# Designing a nanobody against a DUF6471 protein

The target is a DUF6471 domain-containing protein from Pseudodesulfovibrio.

Target sequence: MPDDTKKHWCNEARGILNAQLKRQGITHEELVHRLAEISVLETQASIANKLCRGTFSAAFLLQVLMVTAPKEQKVVSITILDQAICA

Starting nanobody, numbered sequentially along the chain: QVQLVESGGGSVQAGGSLRLSCAASGVTSSITILGWFRQAPGKQREFVAAIDVASGGTYYADSVKGRFTITRDNAKNTMYLQMDSLKPEDTAVYYCNAVRPLSLDDQEHYWGQGTQVTVSS

A model of the two together, with the target as the first chain:
């Protein structure tokens, strides 16, 4: 059903961002600061809501990946793996 | 509809101070972020400082942290930017900004006309 498919991709999207924040040790408060440095203004409440729902825009996805990537890294990539590989 | 009017810009020597004001009017009840941006000639508009209206939390660009202070007077619908220890690199047109959420992923930005700040060495 279309709703089940949408829920799946919303879960994948928020999973990518939540895992990145956890891996990098970045709080929502720090994320607000980093986004502001690239002139993207968010409230901490809005960040929390987006990361809970996974319905954020592709632009938001890209912005978060860019500001949370390690400092020396010039390339940001996304890997989508099937569940047999992602434990 | 939100209208923003900046004031307080001018010329000052390096090491000096200026205080910018931004008066907001119109439908302001749904504004979630108030802030300042700046644009130097030939450069993109860049973030300077912001206040989260609900929490009162403040955020600063690394280049101005410790030198600039953003404050808000809720009673007057006015926001201020105190700029201390000014450097020639701070020379720019400074814009007041207000953010209204339209949906989870969509925002509307309101801008003032800008006020010139010039810091001479």
């Amino acid at each position: 059903m279309p709703d089940d498919t949408k829920k799946h991709w919303c879960n994948e999207a928020r999973g990518i961002l939540n895992a990145q924040l956890k891996r990098q040790g970045i709080t929502h408060e720090e994320l607000v600061h980093r986004l502001a440095e690239i002139s993207v203004l968010e409230t901490q409440a809005s960040i929390a809501n987006k990361l809970c729902r996974g319905t954020f825009s592709a632009a938001f996805l890209l912005q978060v990946l860019m500001v949370t990537a390690p400092k020396e890294q010039k390339v940001v990539s996304i890997t989508i793996l099937d569940q047999a590989i992602c434990a | 509809q939100v209208q923003l009017v900046e004031s307080g810009g001018g010329s000052v020597q390096a090491g000096g101070s200026l205080r910018l004001s931004c008066a907001a009017s119109g439908v302001t009840s749904s504004i979630t972020i108030l802030g300042w941006f700046r644009q130097a000639p030939g450069k993109q508009r860049e973030f300077v400082a912001a206040i989260d209206v609900a929490s009162g939390g403040t955020y600063y660009a690394d280049s101005v942290k410790g030198r600039f202070t953003i404050t808000r007077d809720n009673a007057k619908n006015t926001m201020y930017l105190q700029m201390d220890s000014l450097k020639p690199e701070d020379t720019a047109v400074y814009y007041c900004n207000a953010v209204r959420p339209l949906s989870l992923d969509d925002q509307e930005h309101y801008w003032g006309q800008g006020t010139q700040v010039t810091v001479s060495s």

None of these binders was made or assayed, so every structure and binding effect is a prediction.

## 1. T32R/A50G

What does T32R/A50G do to the starting nanobody?

Predicted binding is greatly reduced. Binder Thr32 in CDR1 and Ala50 in CDR2 only graze target Thr43 and Leu41, respectively. These light contacts do not explain the loss, and the variant has no reliable pose to inspect.

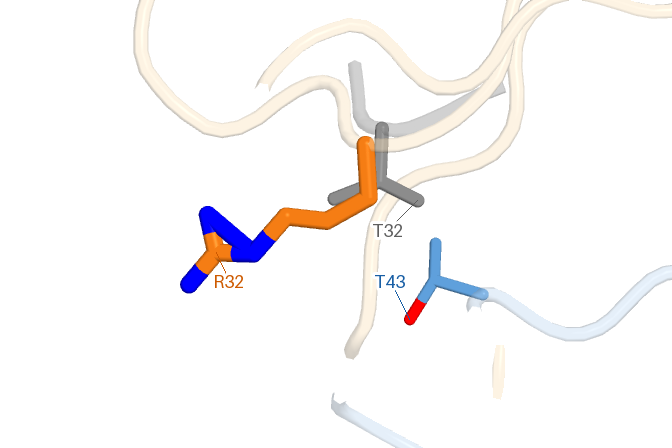
T32R near target Thr43, with the old side chain gray, the new one orange and the target blue. Here and below, any dashes link polar atoms that lie close in one sampled model; the text goes by what most predictions agree on, which may be fewer bonds.

## 2. I33T/A50V/L104W/D105W

How does the start respond to I33T/A50V/L104W/D105W?

Its predicted binding is sharply reduced, and its placement becomes uncertain. Originally, binder Ile33 rests against target Leu41, Glu42 and Thr43. In CDR3, Leu104 meets target Asn49 and Lys50, and Asp105 meets target Phe56 and Ser57. Adjacent tryptophans may be too bulky, but any of the substitutions could contribute.

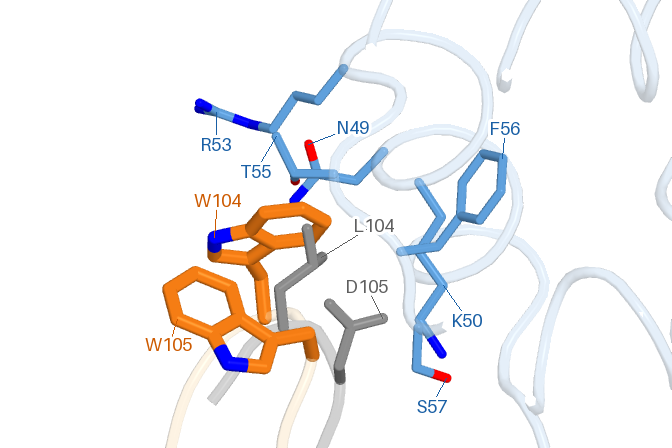
L104W/D105W laid onto the earlier pose, near target Asn49, Lys50, Phe56 and Ser57.

## 3. Y59K

What happens with Y59K alone?

Predicted binding is greatly reduced. Tyr59 in CDR2 lies against target Val32, and a flexible, charged lysine probably covers that nonpolar side chain less well than a ring does. No dependable pose is available to confirm this.

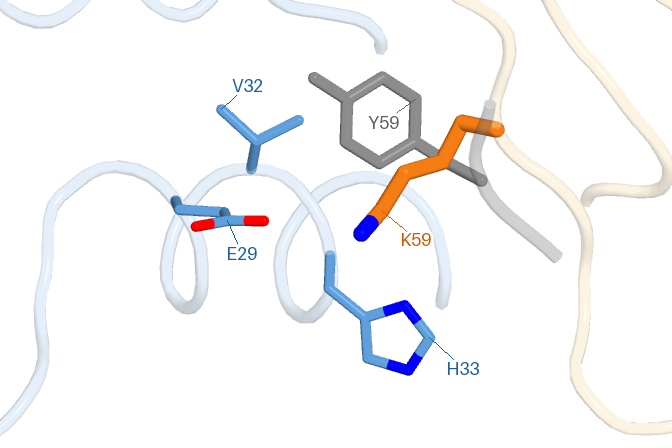
Y59K with target Glu29, Val32 and His33.

## 4. T32H/I33M/L104Q/D105W

How does T32H/I33M/L104Q/D105W compare with the start?

It reduces predicted binding, so the start remains the running best. The variant alters both the CDR1 contact with target Leu41 to Thr43 and the CDR3 contacts around target Lys50 and Phe56. Its pose is too uncertain to show which matters.

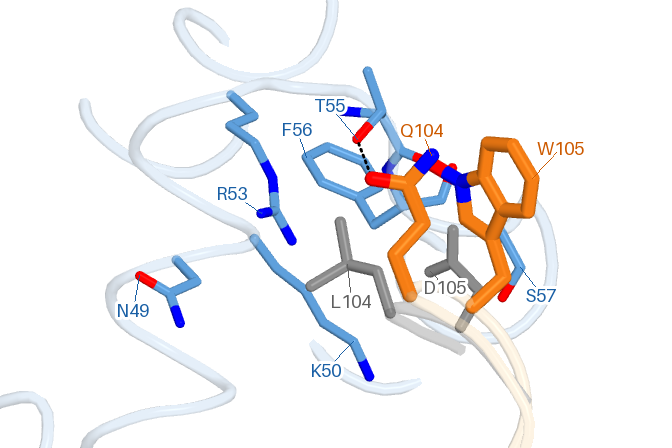
L104Q/D105W beside target Asn49, Lys50, Phe56 and Ser57.

## 5. T28V/D52E/G57A/L104D

What follows from T28V/D52E/G57A/L104D?

Predicted binding is improved, and this becomes the running best. In CDR2, Glu52 keeps the contact with target Thr43 and adds a hydrogen bond to the target's Gln44 backbone, plausibly through its longer reach. Binder Val28, Ala57 and Asp104 make no steady contact, so Leu104's packing is gone.

Elsewhere, binder Tyr59 gains a hydrogen bond to target Gln44, and binder Val99 and Asp105 settle against target Leu41 and Lys50, respectively. Framework Phe47 loses its backbone bond to target Ser39. No single substitution can take the credit.

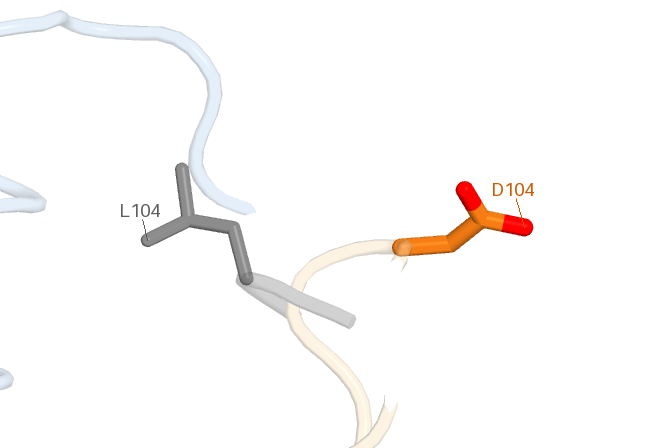
L104D, with the old binder laid onto the new pose and no target residue close enough to draw.

## 6. D105N

What does exchanging an acid for its amide, D105N, do?

It improves predicted binding and is carried forward. Binder Asp105 forms a salt bridge with target Lys50 and a hydrogen bond to the target's Ser57 backbone. Asn105 gives up the salt bridge but bonds to the backbones of both target Thr55 and Ser57, staying against Phe56. The backbone of binder Asp104 also gains a bond to target Lys50. A neutral side chain may suit this spot because it is less costly to shield from water.

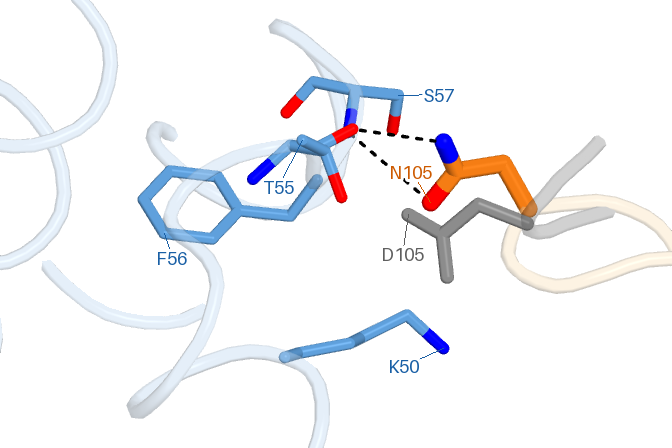
D105N among target Lys50, Thr55, Phe56 and Ser57.

## 7. I33F/A50R/V99A/N105Y

How does the running best take I33F/A50R/V99A/N105Y?

Predicted binding is greatly reduced, with no trustworthy pose. Binder Ile33, Ala50 and Val99 all border target Leu41, so changing their size or charge may spoil the fit around it. Tyrosine also replaces the binder's Asn105 amide, which bonds to the target backbone.

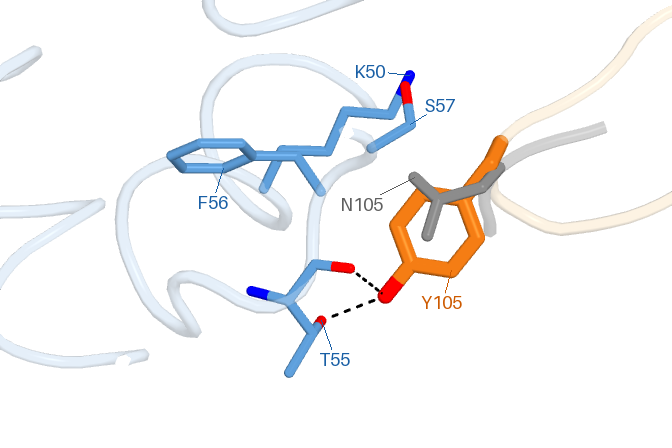
N105Y with target Lys50, Thr55, Phe56 and Ser57.

## 8. Y59R/D104N

What is the effect of Y59R/D104N?

The pair strongly reduces predicted binding. Binder Arg59 still meets target Val32 and bonds to the Glu42 backbone, but lacks tyrosine's contacts with target His33 and Gln44. Binder Asp104, which now forms a salt bridge with target Arg53, loses all steady contact as asparagine. Neighboring Asn105 lets go of target Phe56 and the Ser57 backbone. Either substitution could be responsible.

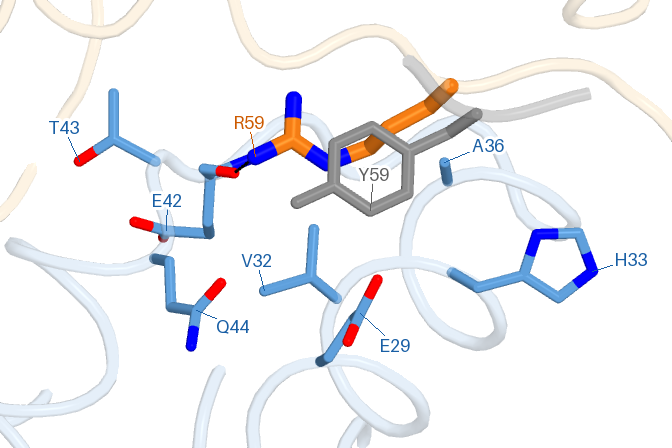
Y59R near target Val32, His33, Glu42 and Gln44.

## 9. Y59F/D104N

And what of Y59F/D104N?

Again predicted binding is greatly reduced, this time without a reliable pose. Phenylalanine keeps the ring but lacks the hydroxyl for bonding to target Gln44, while asparagine lacks the charge that pairs with target Arg53. Because D104N is present again, the hydroxyl's own worth remains unknown.

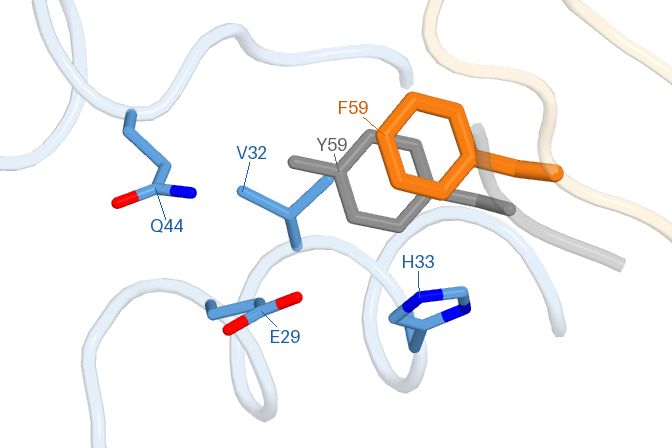
Y59F with target Glu29, Val32, His33 and Gln44.

## 10. T32R/A50S/E52M/N105D

Where does T32R/A50S/E52M/N105D leave the design?

Predicted binding is much reduced. Binder Met52 retains contact with target Thr43 but loses glutamate's bond to the Gln44 backbone. Binder Arg32 only brushes the target, and Ser50 makes no steady contact. N105D reverses an earlier gain and drops the bond to the target's Thr55 backbone, so it probably shares in the loss.

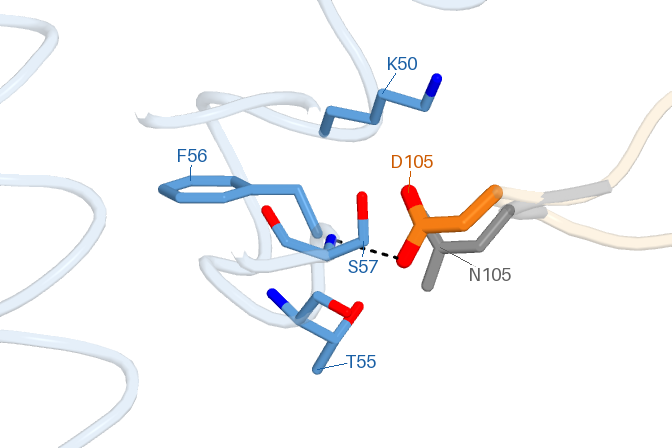
N105D beside target Lys50, Thr55, Phe56 and Ser57.

## 11. E52H/Y59Q/Q107N/H109W

How does E52H/Y59Q/Q107N/H109W fare?

Its predicted binding is greatly reduced, and it cannot be placed with confidence. In the running best, binder Glu52 and Tyr59 bond to target Gln44, while CDR3 Gln107 bonds to the target's Leu41 backbone and binder His109 skims that leucine. Replacing several hydrogen-bonding groups together may disrupt their geometry.

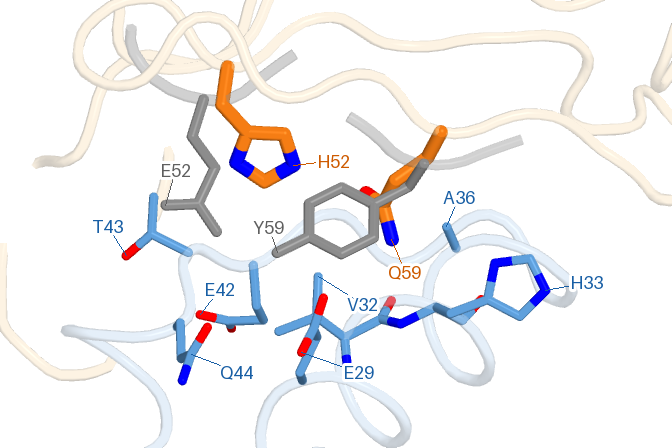
E52H/Y59Q near target Val32, His33, Thr43 and Gln44.

## 12. Y59N/V99A/Q107N/H109R

What comes of Y59N/V99A/Q107N/H109R?

Predicted binding is sharply reduced. Binder Asn59 bonds to target His33 but no longer reaches Val32 or Gln44. Target Leu41 loses both its packing with binder Val99 and its bond from Gln107. Binder Arg109 adds a bond to the target's Ser39 backbone, apparently too little to offset the shortened side chains.

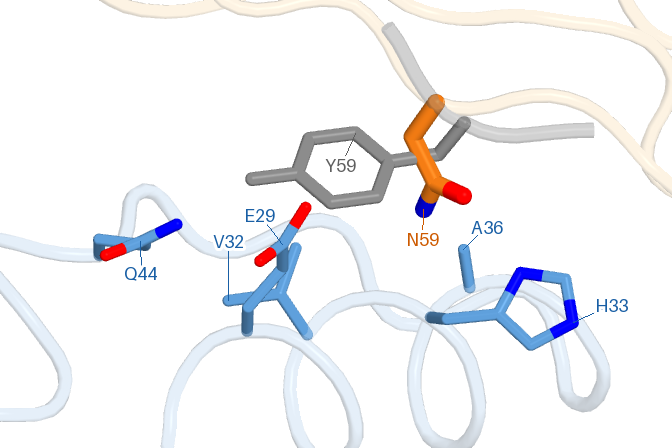
Y59N with target Val32, His33 and Gln44.

## 13. A54R

What does A54R do in CDR2?

Predicted binding is essentially unchanged, and the substitution is not kept. Neither alanine nor arginine steadily contacts the target, which probably explains why so large a change in size and charge is tolerated.

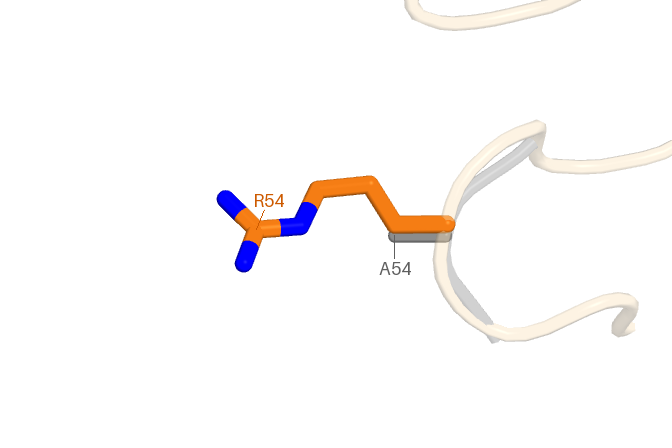
A54R, with no target residue near enough to draw.

## 14. T32D/P101I

How does T32D/P101I compare with the running best?

Predicted binding is improved, and both substitutions are carried forward. Binder Asp32, like threonine, only grazes target Thr43. In CDR3, Ile101 lightly touches target Glu42, Thr43 and Ser46, where proline has no steady contact. Binder Asp104 now also nestles against target Lys50 and Arg53 and bonds to Thr55. Removing a rigid proline may let the loop settle closer, though neither substitution is tested alone.

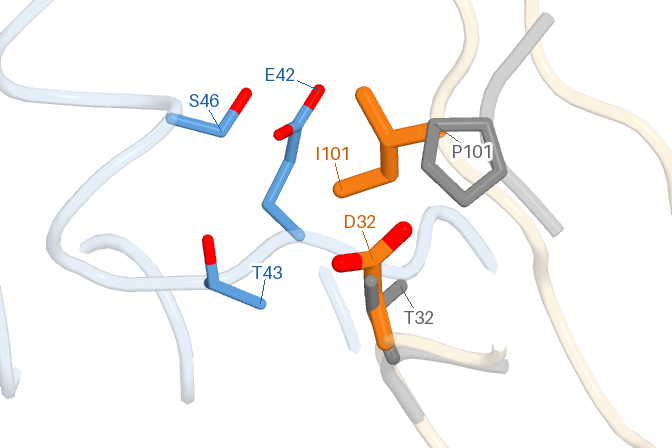
T32D/P101I near target Glu42, Thr43 and Ser46.

## 15. I33Y

What happens when I33Y is the only substitution?

Predicted binding is greatly reduced. Binder Ile33 fits against target Leu41, Glu42 and Thr43, and the tyrosine variant yields no convincing pose. The space probably suits a compact aliphatic side chain better than a long aromatic one.

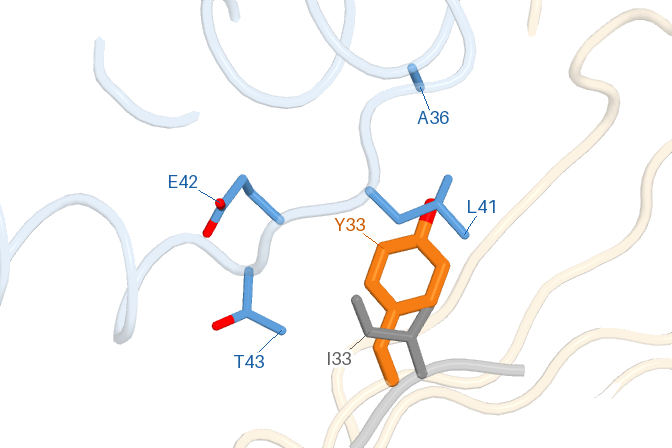
I33Y with target Ala36, Leu41, Glu42 and Thr43.

## 16. I33L/Y59L/V99I/D104F

What results from I33L/Y59L/V99I/D104F?

The set strongly reduces predicted binding. Binder Leu33 and Ile99 keep their predecessors' contacts, and Leu59 covers target Val32, His33 and Ala36. However, binder Phe104 merely brushes target Thr55, and the salt bridge to target Arg53 disappears, as do hydrogen bonds to target Gln44 and Ser57. Nonpolar packing seems unable to replace these polar links.

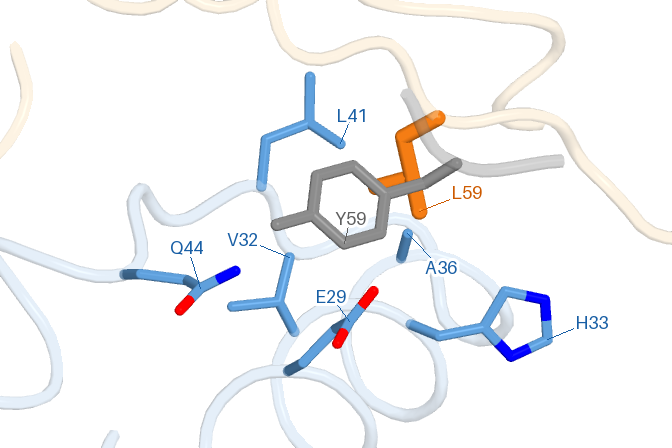
Y59L beside target Val32, His33, Ala36 and Gln44.

## 17. V99L/D104T

How does the design respond to V99L/D104T?

Its predicted binding is reduced. Binder Leu99 still meets target Leu41. Binder Thr104 retains the packing and backbone bond with target Lys50 but loses the links to Arg53 and Thr55. The missing carboxylate is a plausible cause, although V99L may contribute.

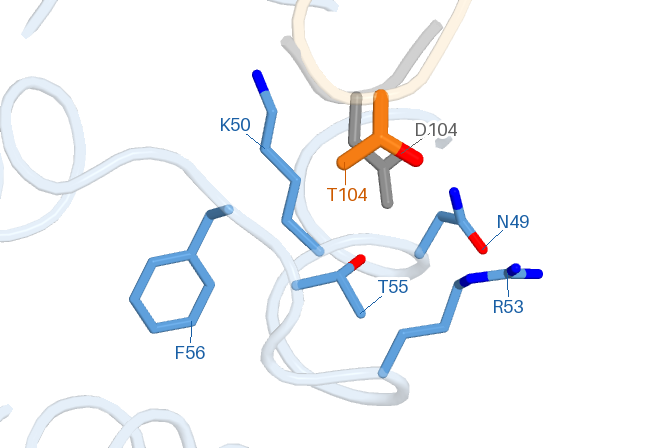
D104T among target Lys50, Arg53 and Thr55.

## 18. N105M

What is the effect of N105M?

Predicted binding is about unchanged, and the running best keeps asparagine. Binder Met105 stays against target Phe56 and Ser57 without the amide's hydrogen bonds. Binder Asp104 loses its backbone bond to target Lys50, while binder Gln107 gains a bond to target Glu42. Packing and neutrality may matter more at position 105 than any particular hydrogen bond.

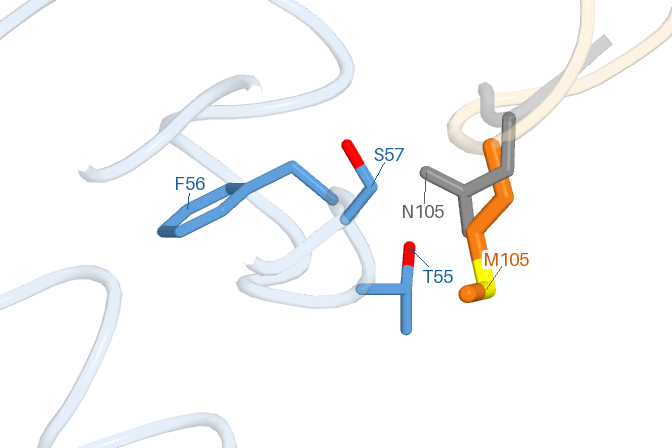
N105M with target Thr55, Phe56 and Ser57.

## What the target wants

The best design overall is variant 14, carrying T28V/T32D/D52E/G57A/P101I/L104D/D105N. Its predicted binding is greatly improved over the start, and its interface is modelled with moderate confidence.

Final sequence: QVQLVESGGGSVQAGGSLRLSCAASGVVSSIDILGWFRQAPGKQREFVAAIEVASGATYYADSVKGRFTITRDNAKNTMYLQMDSLKPEDTAVYYCNAVRILSDNDQEHYWGQGTQVTVSS

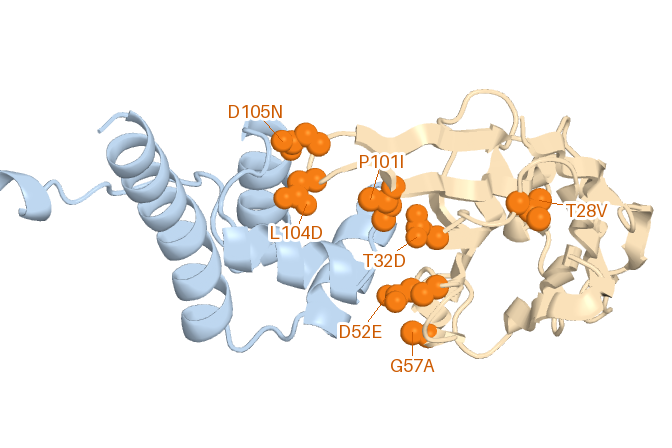
The final complex, with the target pale blue, the binder pale orange and side chains that differ from the start as orange spheres.

The predictions favor a close nonpolar fit around target Leu41, supplied by binder Ile33, Val99 and framework Phe37 and Phe47, with Gln107 bonding to the leucine's backbone. In CDR2, they favor Tyr59, which covers target Val32 and His33 and bonds to Gln44, together with binder Glu52, which reaches the Gln44 backbone.

In CDR3, they favor an acidic Asp104 facing target Lys50 and Arg53, followed by a neutral asparagine or methionine against target Phe56 and Ser57. Support for the choices at binder positions 52, 99, 104 and 107 comes only from combined substitutions.

The clearest things to avoid in the binder are tyrosine at 33 and lysine at 59. The combined variants also argue against shrinking the side chains around target Leu41, placing large aromatics at binder positions 104 and 105, and giving up the polar links to target Gln44 and Arg53.